# Side-chain recognition between an antibody Fv and a TFIIS N-terminal domain

The target was the TFIIS N-terminal domain of a putative transcription elongation factor S-II from Caenorhabditis elegans.

Target sequence: EETQSLCKQVDDICNNGMESVEQCNKLLDQLSKIPMSIEIIQKTNIGIKVNMMRKKVTDDAVAKRAKNIIKDWKNVVDGK

Starting Fv, with the heavy chain (HC) and light chain (LC) each numbered sequentially: VH: QITLKESGPTLVKPTQTLTLTCTFSGFSLTDWDDAMSWIRQPPGKALEWLASISGFDNKSYNPSLKSRLTVTKDTSKNQVVLTMTNMDPVDTATYYCARMYDFKLDYWGQGTLVTVSS VL: DIQMTQSPSSLSTSVGDRVTITCRASQDNSVILAWYQQKPGKAPKLLIYDASKLQSGVASRFSGSGSGTDFTFTISSLQPEDVATYFCQQISFSTLTFGQGTKLEIK

Here is the predicted structure of the unmutated complex.
Amino acid sequence: EETQSLCKQVDDICNNGMESVEQCNKLLDQLSKIPMSIEIIQKTNIGIKVNMMRKKVTDDAVAKRAKNIIKDWKNVVDGK
Amino acid sequence: QITLKESGPTLVKPTQTLTLTCTFSGFSLTDWDDAMSWIRQPPGKALEWLASISGFDNKSYNPSLKSRLTVTKDTSKNQVVLTMTNMDPVDTATYYCARMYDFKLDYWGQGTLVTVSS
Amino acid sequence: DIQMTQSPSSLSTSVGDRVTITCRASQDNSVILAWYQQKPGKAPKLLIYDASKLQSGVASRFSGSGSGTDFTFTISSLQPEDVATYFCQQISFSTLTFGQGTKLEIK
Repeated sequence: EETQSLCKQVDDICNNGMESVEQCNKLLDQLSKIPMSIEIIQKTNIGIKVNMMRKKVTDDAVAKRAKNIIKDWKNVVDGK
Repeated sequence: QITLKESGPTLVKPTQTLTLTCTFSGFSLTDWDDAMSWIRQPPGKALEWLASISGFDNKSYNPSLKSRLTVTKDTSKNQVVLTMTNMDPVDTATYYCARMYDFKLDYWGQGTLVTVSS
Repeated sequence: DIQMTQSPSSLSTSVGDRVTITCRASQDNSVILAWYQQKPGKAPKLLIYDASKLQSGVASRFSGSGSGTDFTFTISSLQPEDVATYFCQQISFSTLTFGQGTKLEIK
């Protein structure tokens, strides 16, 4: 129930654009408030979305934010 | 060292369900940076993406075909399986599996031709 | 869904010539673009990724450029073994779309 509600929130976040620095930071700010879990990562497209952001964005600060979030999520998945 | 091979039936009748298996080696398909994609190509025509499944079991489907497609994996067997329902002669194509790493399809299987006819 | 328009659909030119193929995306959605070579009866082979980066083991005569919606693939000096069909491919979010292909032949 709580996980399903969180997945819906994450799905709504996935629908946001990331064409500008402002949009990317807004997306990342919204994500920082979600208690992320393996189930949420697996049931949503957020992993793909943030990895795409890291790959495409030219702003160094946004790229670093995205990379750090991915690293944190890999640690959650690996049980760290 | 990375290899991929498609296997399954080469002839299917209209309305039947196609099940294809991609057997891979040389990587484990356990990271979210890895995915396996299914792509088809009708004879003499363009490539069409069907579905992808990541190492974390995230699945994505071509929206125009989503109701007919299911992709699953069994990493203990190094296999990814595609199921496509309600086959029609227009689905005659060569079906490929290909590894996606860092958003590029860097390794492809040789493909398997599937003919749909009575 | 993003459409990729690839041009020309076919091209016939001479050994040693410069070849240019273009792809245009229907939207500027921060697409990631790759180029593939496909010879008859074979699976596609990745040549260029991230629009401009050369895949390991690929000859340096192949190159790519572009960003946004407009992308270009170039063979600096056509060789006989370059006869093939060439495809662009984009990934935007979780979907992949291929161009319709360019069939390259030698006169």

All structures were computed, and each effect reflects a model's assessment of the interface rather than a measurement.

## CDR-H1, CDR-H2 and the light-chain loops

The first mutant was HC Trp32Phe + LC Val31Lys + LC Phe93Thr. HC Trp32 had rested on target Gly47, Ile70, Trp73 and Lys74, LC Val31 had made a backbone hydrogen bond to target Lys56, and LC Phe93 had lain against target Asn45 and Lys49. The mutant ranked slightly higher and became the running best. The smaller HC ring left target Trp73 but reached Ile41 and Ile48, perhaps fitting this nonpolar surface more closely. LC Lys31 made no lasting contact, and LC Thr93 met target Cys14 and Met52. No single substitution could be credited.

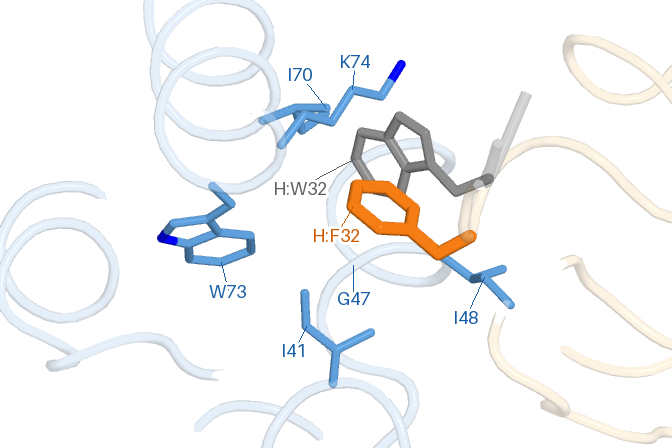
HC Trp32Phe, with the old side chain in gray, the new one in orange, and target Ile41, Gly47, Ile48, Ile70, Trp73 and Lys74 in blue. Each close-up shows one of several predicted models, with close polar atoms joined by dashes; the text follows the consensus of the predictions, so the two can differ.

Next came HC Phe56Ile + LC Ser92Asp + LC Thr93Tyr. HC Phe56 had covered target Ile38, Ile41 and Val77, while both LC residues had lain by target Met52. The rank was essentially unchanged, and the running best stayed. HC Ile56 lost target Ile38, LC Asp92 found no partner, and LC Tyr93 hydrogen-bonded to target Lys49, so gains and losses may have cancelled.

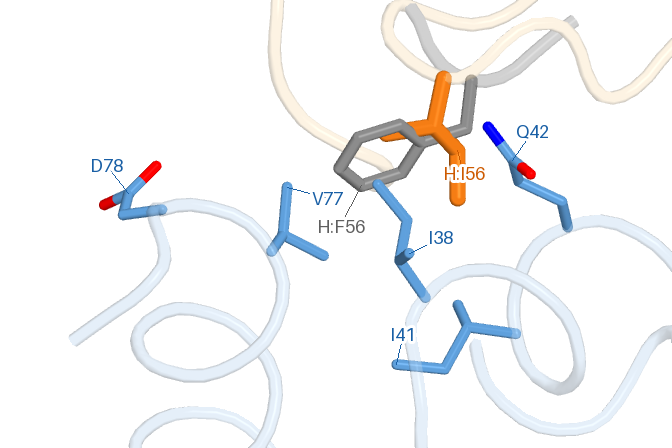
HC Phe56Ile beside target Ile38, Ile41, Gln42 and Val77.

In HC Asn58Tyr + HC Asp102Trp + LC Thr93Leu, three polar residues were replaced. HC Asn58 had hydrogen-bonded to target Asn45 and the backbone of Ile41 and Gln42, HC Asp102 in CDR-H3 had formed salt bridges with target Arg54 and Lys55, and LC Thr93 had touched target Cys14 and Met52. This mutant ranked lower and was dropped. All three new side chains packed against the target, but apparently could not make up for the lost hydrogen bonds and charge pairs.

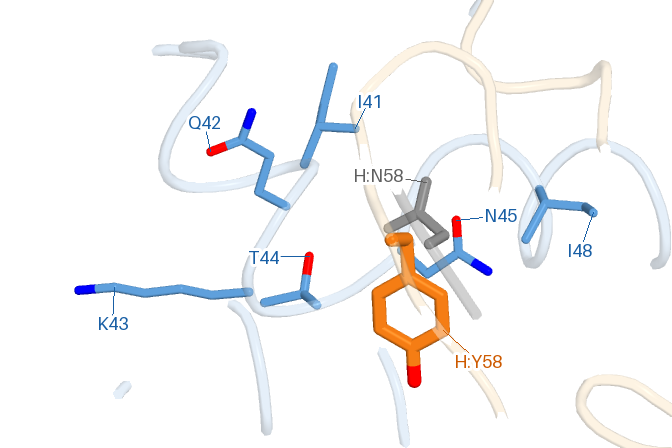
HC Asn58Tyr near target Ile41, Gln42, Lys43, Thr44 and Asn45.

HC Asp31Ser + LC Ile32Val + LC Thr93Phe altered an aspartate near target Lys74 and Asp78, an isoleucine on target Lys55 and Lys56, and the threonine by target Met52. It ranked lower than the running best. HC Ser31 only grazed target Lys74, LC Phe93 lay against target Asn45 and Lys49, and LC Val32 fell short of target Lys55. That lost packing was one possible cause.

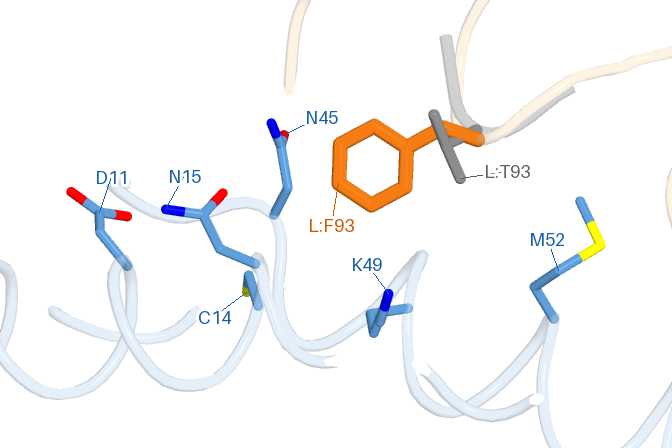
LC Thr93Phe with target Cys14, Asn45, Lys49 and Met52.

The next combination was HC Asp33Leu + LC Asn29Ile + LC Ser92Asn. HC Asp33 had formed a salt bridge with target Lys74, whereas the LC residues had merely brushed target Lys56 and Met52, respectively. The mutant ranked higher, and all three substitutions were carried forward. HC Leu33 settled against target Ile48, Asn51 and Ile70, while both LC contacts remained marginal. Burying nonpolar surface may have been worth more than the salt bridge.

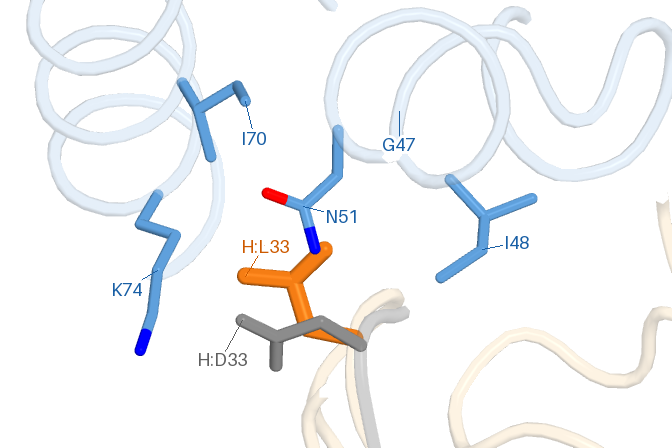
HC Asp33Leu among target Ile48, Asn51, Ile70 and Lys74.

## The heavy chain's charged and aromatic contacts

HC Asn58Leu + HC Asp102Tyr + LC Asn92Tyr replaced the amide bonded to the target backbone, the carboxylate paired with target Arg54 and Lys55, and a residue skimming target Asn15. It ranked far lower. The complex could not be modelled with confidence, so its contacts were uncertain. Neither new HC side chain could reproduce its predecessor's polar chemistry, which offered a plausible explanation.

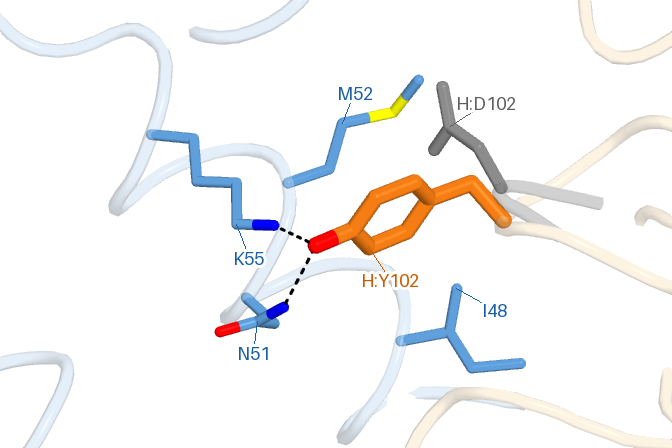
HC Asp102Tyr near target Asn51, Met52 and Lys55, with the old binder laid onto the new pose.

Before HC Phe32His + HC Asp102Ser + LC Thr93Leu, the phenyl ring had spanned target Ile41, Gly47, Ile70, Trp73 and Lys74, the aspartate had bridged Arg54 and Lys55, and the threonine had grazed Met52. The result ranked far lower than the running best. HC His32 retained only target Gly47 and Ile70, HC Ser102 offered just a hydrogen bond to target Lys55, and LC Leu93 met target Lys49 and Met52. Reduced packing and lost charge pairing could both have contributed.

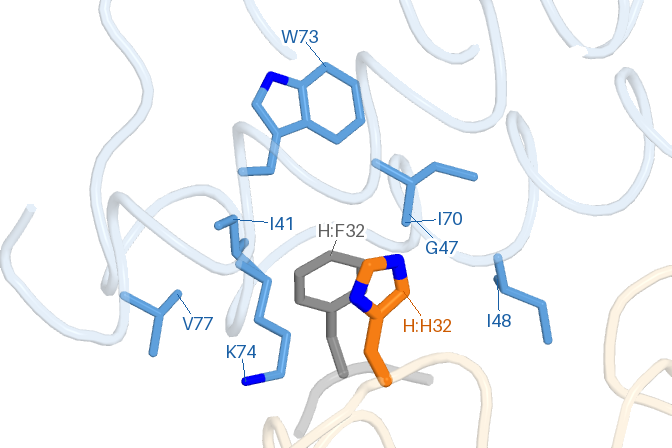
HC Phe32His with target Ile41, Gly47, Ile70, Trp73 and Lys74.

HC Phe56Trp alone enlarged the CDR-H2 ring lying on target Ile38, Ile41, Gln42 and Val77. It ranked lower. The indole reached target Lys74, but HC Asn58 lost its bond to the target Gln42 backbone and CDR-H1 packing shifted. The extra bulk probably disturbed its neighbours.

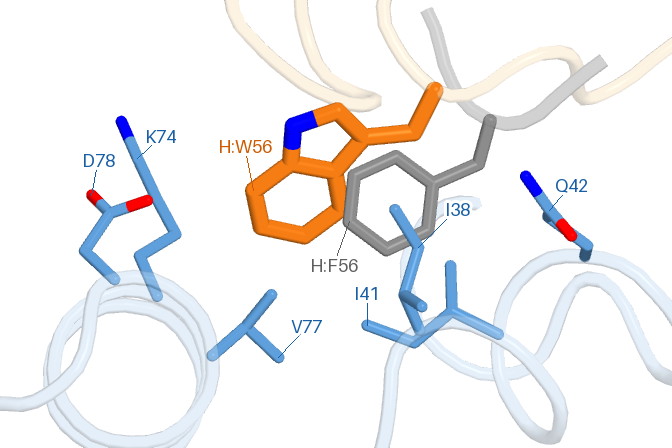
HC Phe56Trp beside target Ile38, Ile41, Gln42, Lys74 and Val77.

## Around target Asn51, Met52 and Lys55

LC Ile91Thr changed a CDR-L3 residue in faint contact with target Met52. A lower rank followed. The threonine touched the same residue just as faintly, so local contacts did not explain the result. An indirect effect was possible, since heavy-chain packing on target Ile38 and Ile48 was lost.

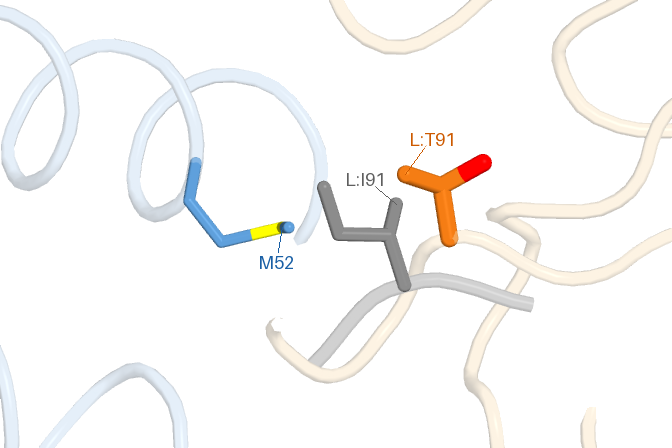
LC Ile91Thr next to target Met52.

HC Leu33Glu + LC Ser30Gly + LC Thr93Phe involved the leucine on target Ile48, Asn51 and Ile70, a serine against Lys56, and the threonine near Met52. The combination ranked lower. HC Glu33 paired with target Lys74, LC Gly30 lost touch with the target, and LC Phe93 spread over target Asp11, Cys14, Lys49 and Met52. These additions seemingly failed to repay the packing given up.

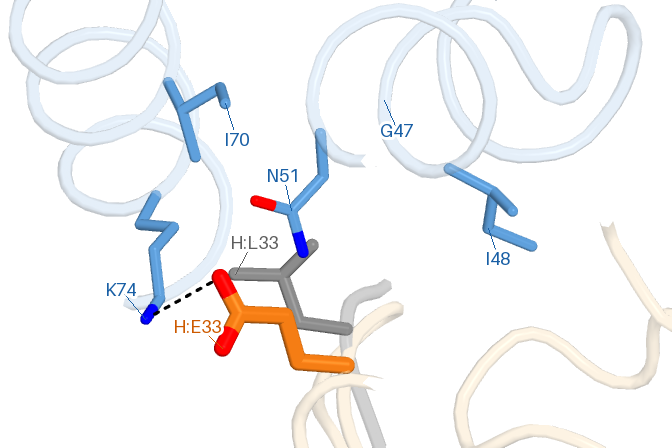
HC Leu33Glu among target Ile48, Asn51, Ile70 and Lys74.

The single reversion HC Leu33Asp again took the leucine off target Ile48, Asn51 and Ile70. It ranked slightly lower. Aspartate regained the salt bridge with target Lys74 and hydrogen-bonded to Asn51, suggesting that packing held only a modest advantage over polar bonding here.

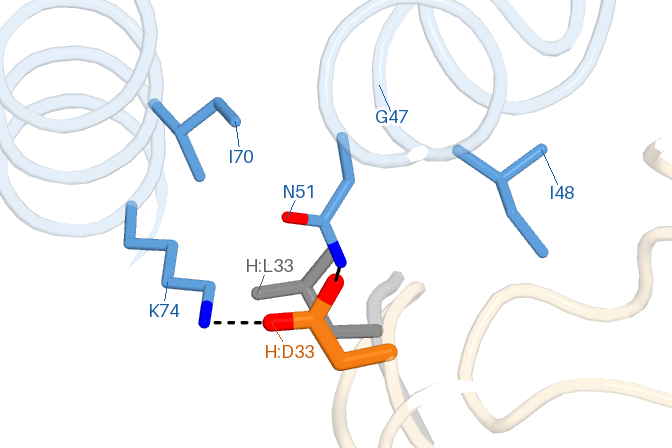
HC Leu33Asp with target Ile48, Asn51, Ile70 and Lys74.

LC Asp50Tyr replaced the CDR-L2 salt-bridge partner of target Lys55. This mutant ranked lower. Tyrosine both packed against that lysine and hydrogen-bonded to it, which implied that the negative charge itself was useful.

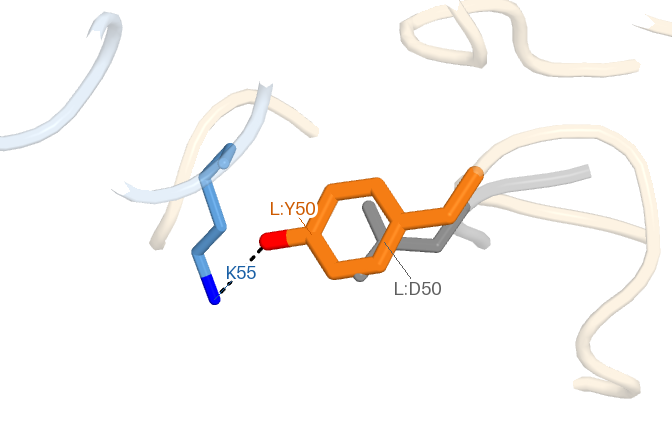
LC Asp50Tyr beside target Lys55.

HC Lys104Tyr altered a CDR-H3 residue with no persistent target contact. The two designs ranked about level, and lysine was retained. The ring only skimmed target Lys55, probably too lightly to matter.

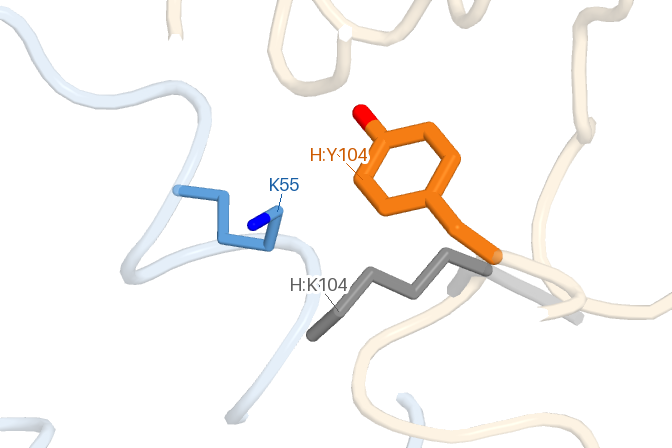
HC Lys104Tyr near target Lys55.

## The heavy-chain loops and the interface rim

HC Met100Leu also changed a CDR-H3 residue that had not engaged the target. Ranking slightly higher, it became the running best. Leucine likewise stayed clear of the target, so contacts gave no explanation, although an effect on the loop's internal packing was conceivable.

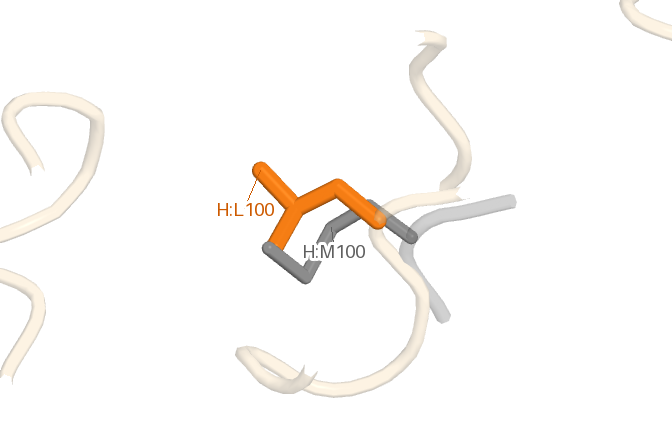
HC Met100Leu, with no target residue close enough to be drawn.

HC Leu33Tyr placed a ring where leucine now touched target Ile48 and Asn51. The rank hardly moved, and leucine stayed. Tyrosine leaned on target Ile70 and Lys74 instead, suggesting that the site accepted more than one way of packing an uncharged side chain.

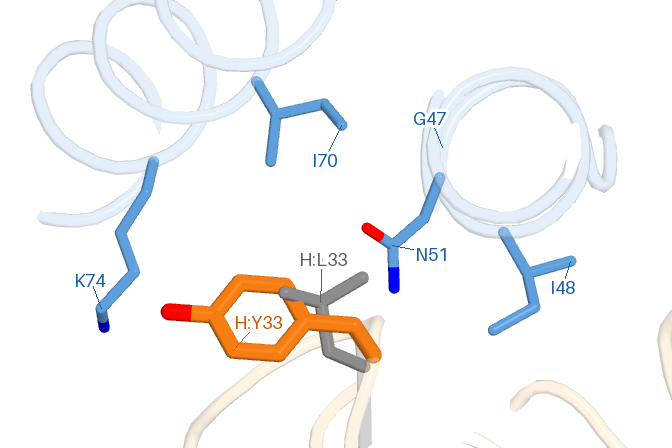
HC Leu33Tyr among target Ile48, Asn51, Ile70 and Lys74.

HC Asp31Ser, this time alone, removed a salt bridge with target Lys74. It ranked slightly higher and was carried forward. Serine scarcely reached that lysine, but HC Phe32 gained target Val77 and HC Leu33 regained target Ile70. The loop may have seated more easily without a carboxylate that, in some models, approached target Asp78. The earlier triple mutant containing this substitution had therefore probably suffered from its LC changes, although its background differed.

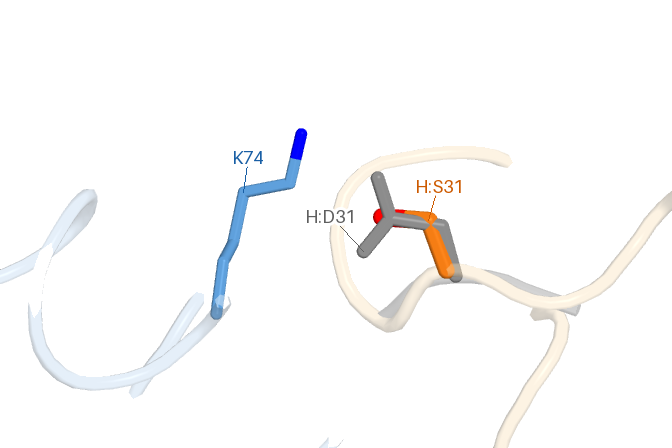
HC Asp31Ser next to target Lys74.

LC Ser52Thr added a methyl group at a CDR-L2 position lacking stable target contact. It ranked about the same and was not kept. Threonine was equally disengaged, consistent with a position outside the interface.

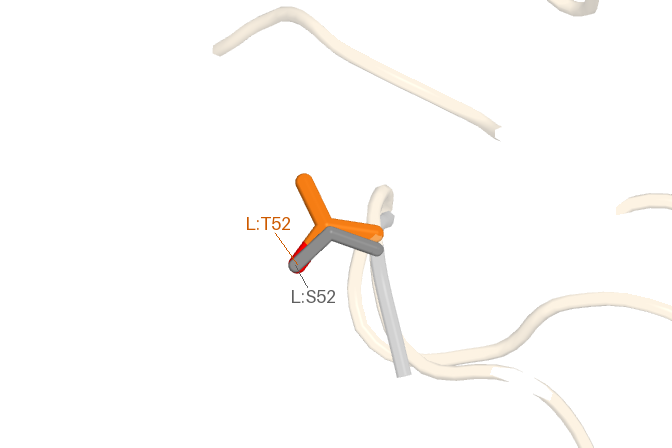
LC Ser52Thr, with no target residue near enough to be shown.

In LC Ile29Trp + LC Asn92Asp + LC Thr93Gln, the isoleucine had brushed target Lys56, the asparagine had brushed Asn15 and Lys56, and the threonine had rested on Lys49. The mutant ranked lower. LC Trp29 nevertheless covered target Ile13, Cys14, Gly17, Lys56 and Val57, LC Asp92 paired with target Lys56, and LC Gln93 hydrogen-bonded to target Asn15. The broader footprint did not explain the outcome, though LC Ser30 did lose its contact with target Lys56.

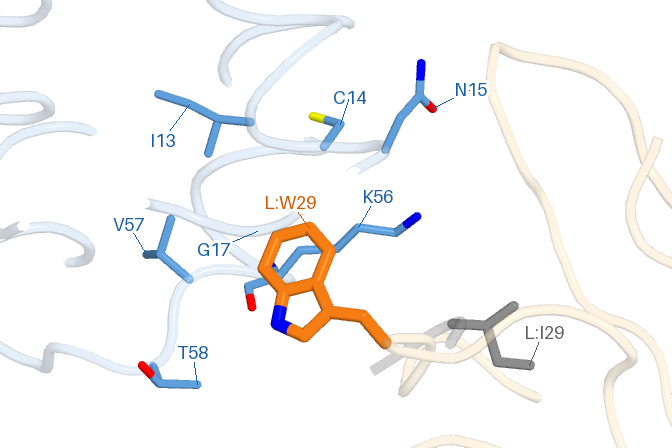
LC Ile29Trp near target Ile13, Cys14, Gly17, Lys56 and Val57, with the old binder laid onto the new pose.

HC Asn58His exchanged the amide that bonded to the backbone of target Ile41 and Gln42 and lay against Asn45. It ranked lower. Histidine kept those bonds and added hydrogen bonding to target Asn45, but HC Phe32, HC Leu33 and LC Thr93 lost target Trp73, Lys74 and Lys49, respectively. Accommodating the larger ring may have cost packing elsewhere.

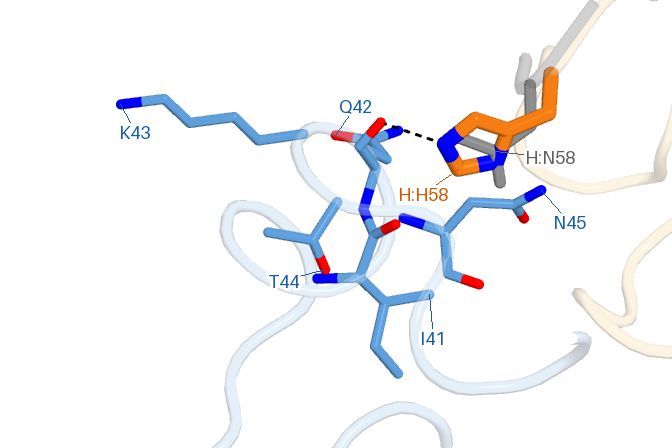
HC Asn58His beside target Ile41, Gln42 and Asn45.

## The whole interface

The best design overall carried HC Asp31Ser + HC Trp32Phe + HC Asp33Leu + HC Met100Leu + LC Asn29Ile + LC Val31Lys + LC Ser92Asn + LC Phe93Thr. It ranked far higher than the start, and its interface was predicted with confidence.

Final sequence: VH: QITLKESGPTLVKPTQTLTLTCTFSGFSLTSFLDAMSWIRQPPGKALEWLASISGFDNKSYNPSLKSRLTVTKDTSKNQVVLTMTNMDPVDTATYYCARLYDFKLDYWGQGTLVTVSS VL: DIQMTQSPSSLSTSVGDRVTITCRASQDISKILAWYQQKPGKAPKLLIYDASKLQSGVASRFSGSGSGTDFTFTISSLQPEDVATYFCQQINTSTLTFGQGTKLEIK

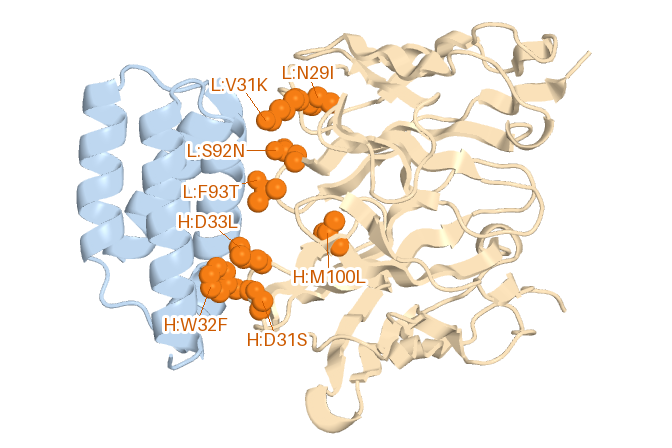
The final complex, with the target in pale blue, the binder in pale orange, and side chains that differ from the start as orange spheres.

The predictions favored nonpolar cover for the target's helical surface around Ile38, Ile41, Ile48, Ile70 and Val77. Phenylalanines at HC 32 and HC 56 supplied it, together with leucine at HC 33, where tyrosine did about as well. Beside them, the preference was for a small neutral residue at HC 31 and a compact asparagine at HC 58 to hydrogen-bond to the target backbone.

At the target's basic patch, the predictions favored carboxylates: HC Asp102 for target Arg54 and Lys55, and LC Asp50 for target Lys55. HC Phe103, which was never varied, covered target Ile48, Asn51, Met52 and Lys55. LC Ile32 and LC Ser30 extended the packing to target Lys56, and LC Thr93 lay against target Lys49.

The changes to avoid were extra bulk at HC 56 or HC 58, an acid at HC 33, threonine at LC 91, and loss of either carboxylate, although the evidence for HC Asp102 came only from combined substitutions. Additional contacts did not by themselves improve predicted binding.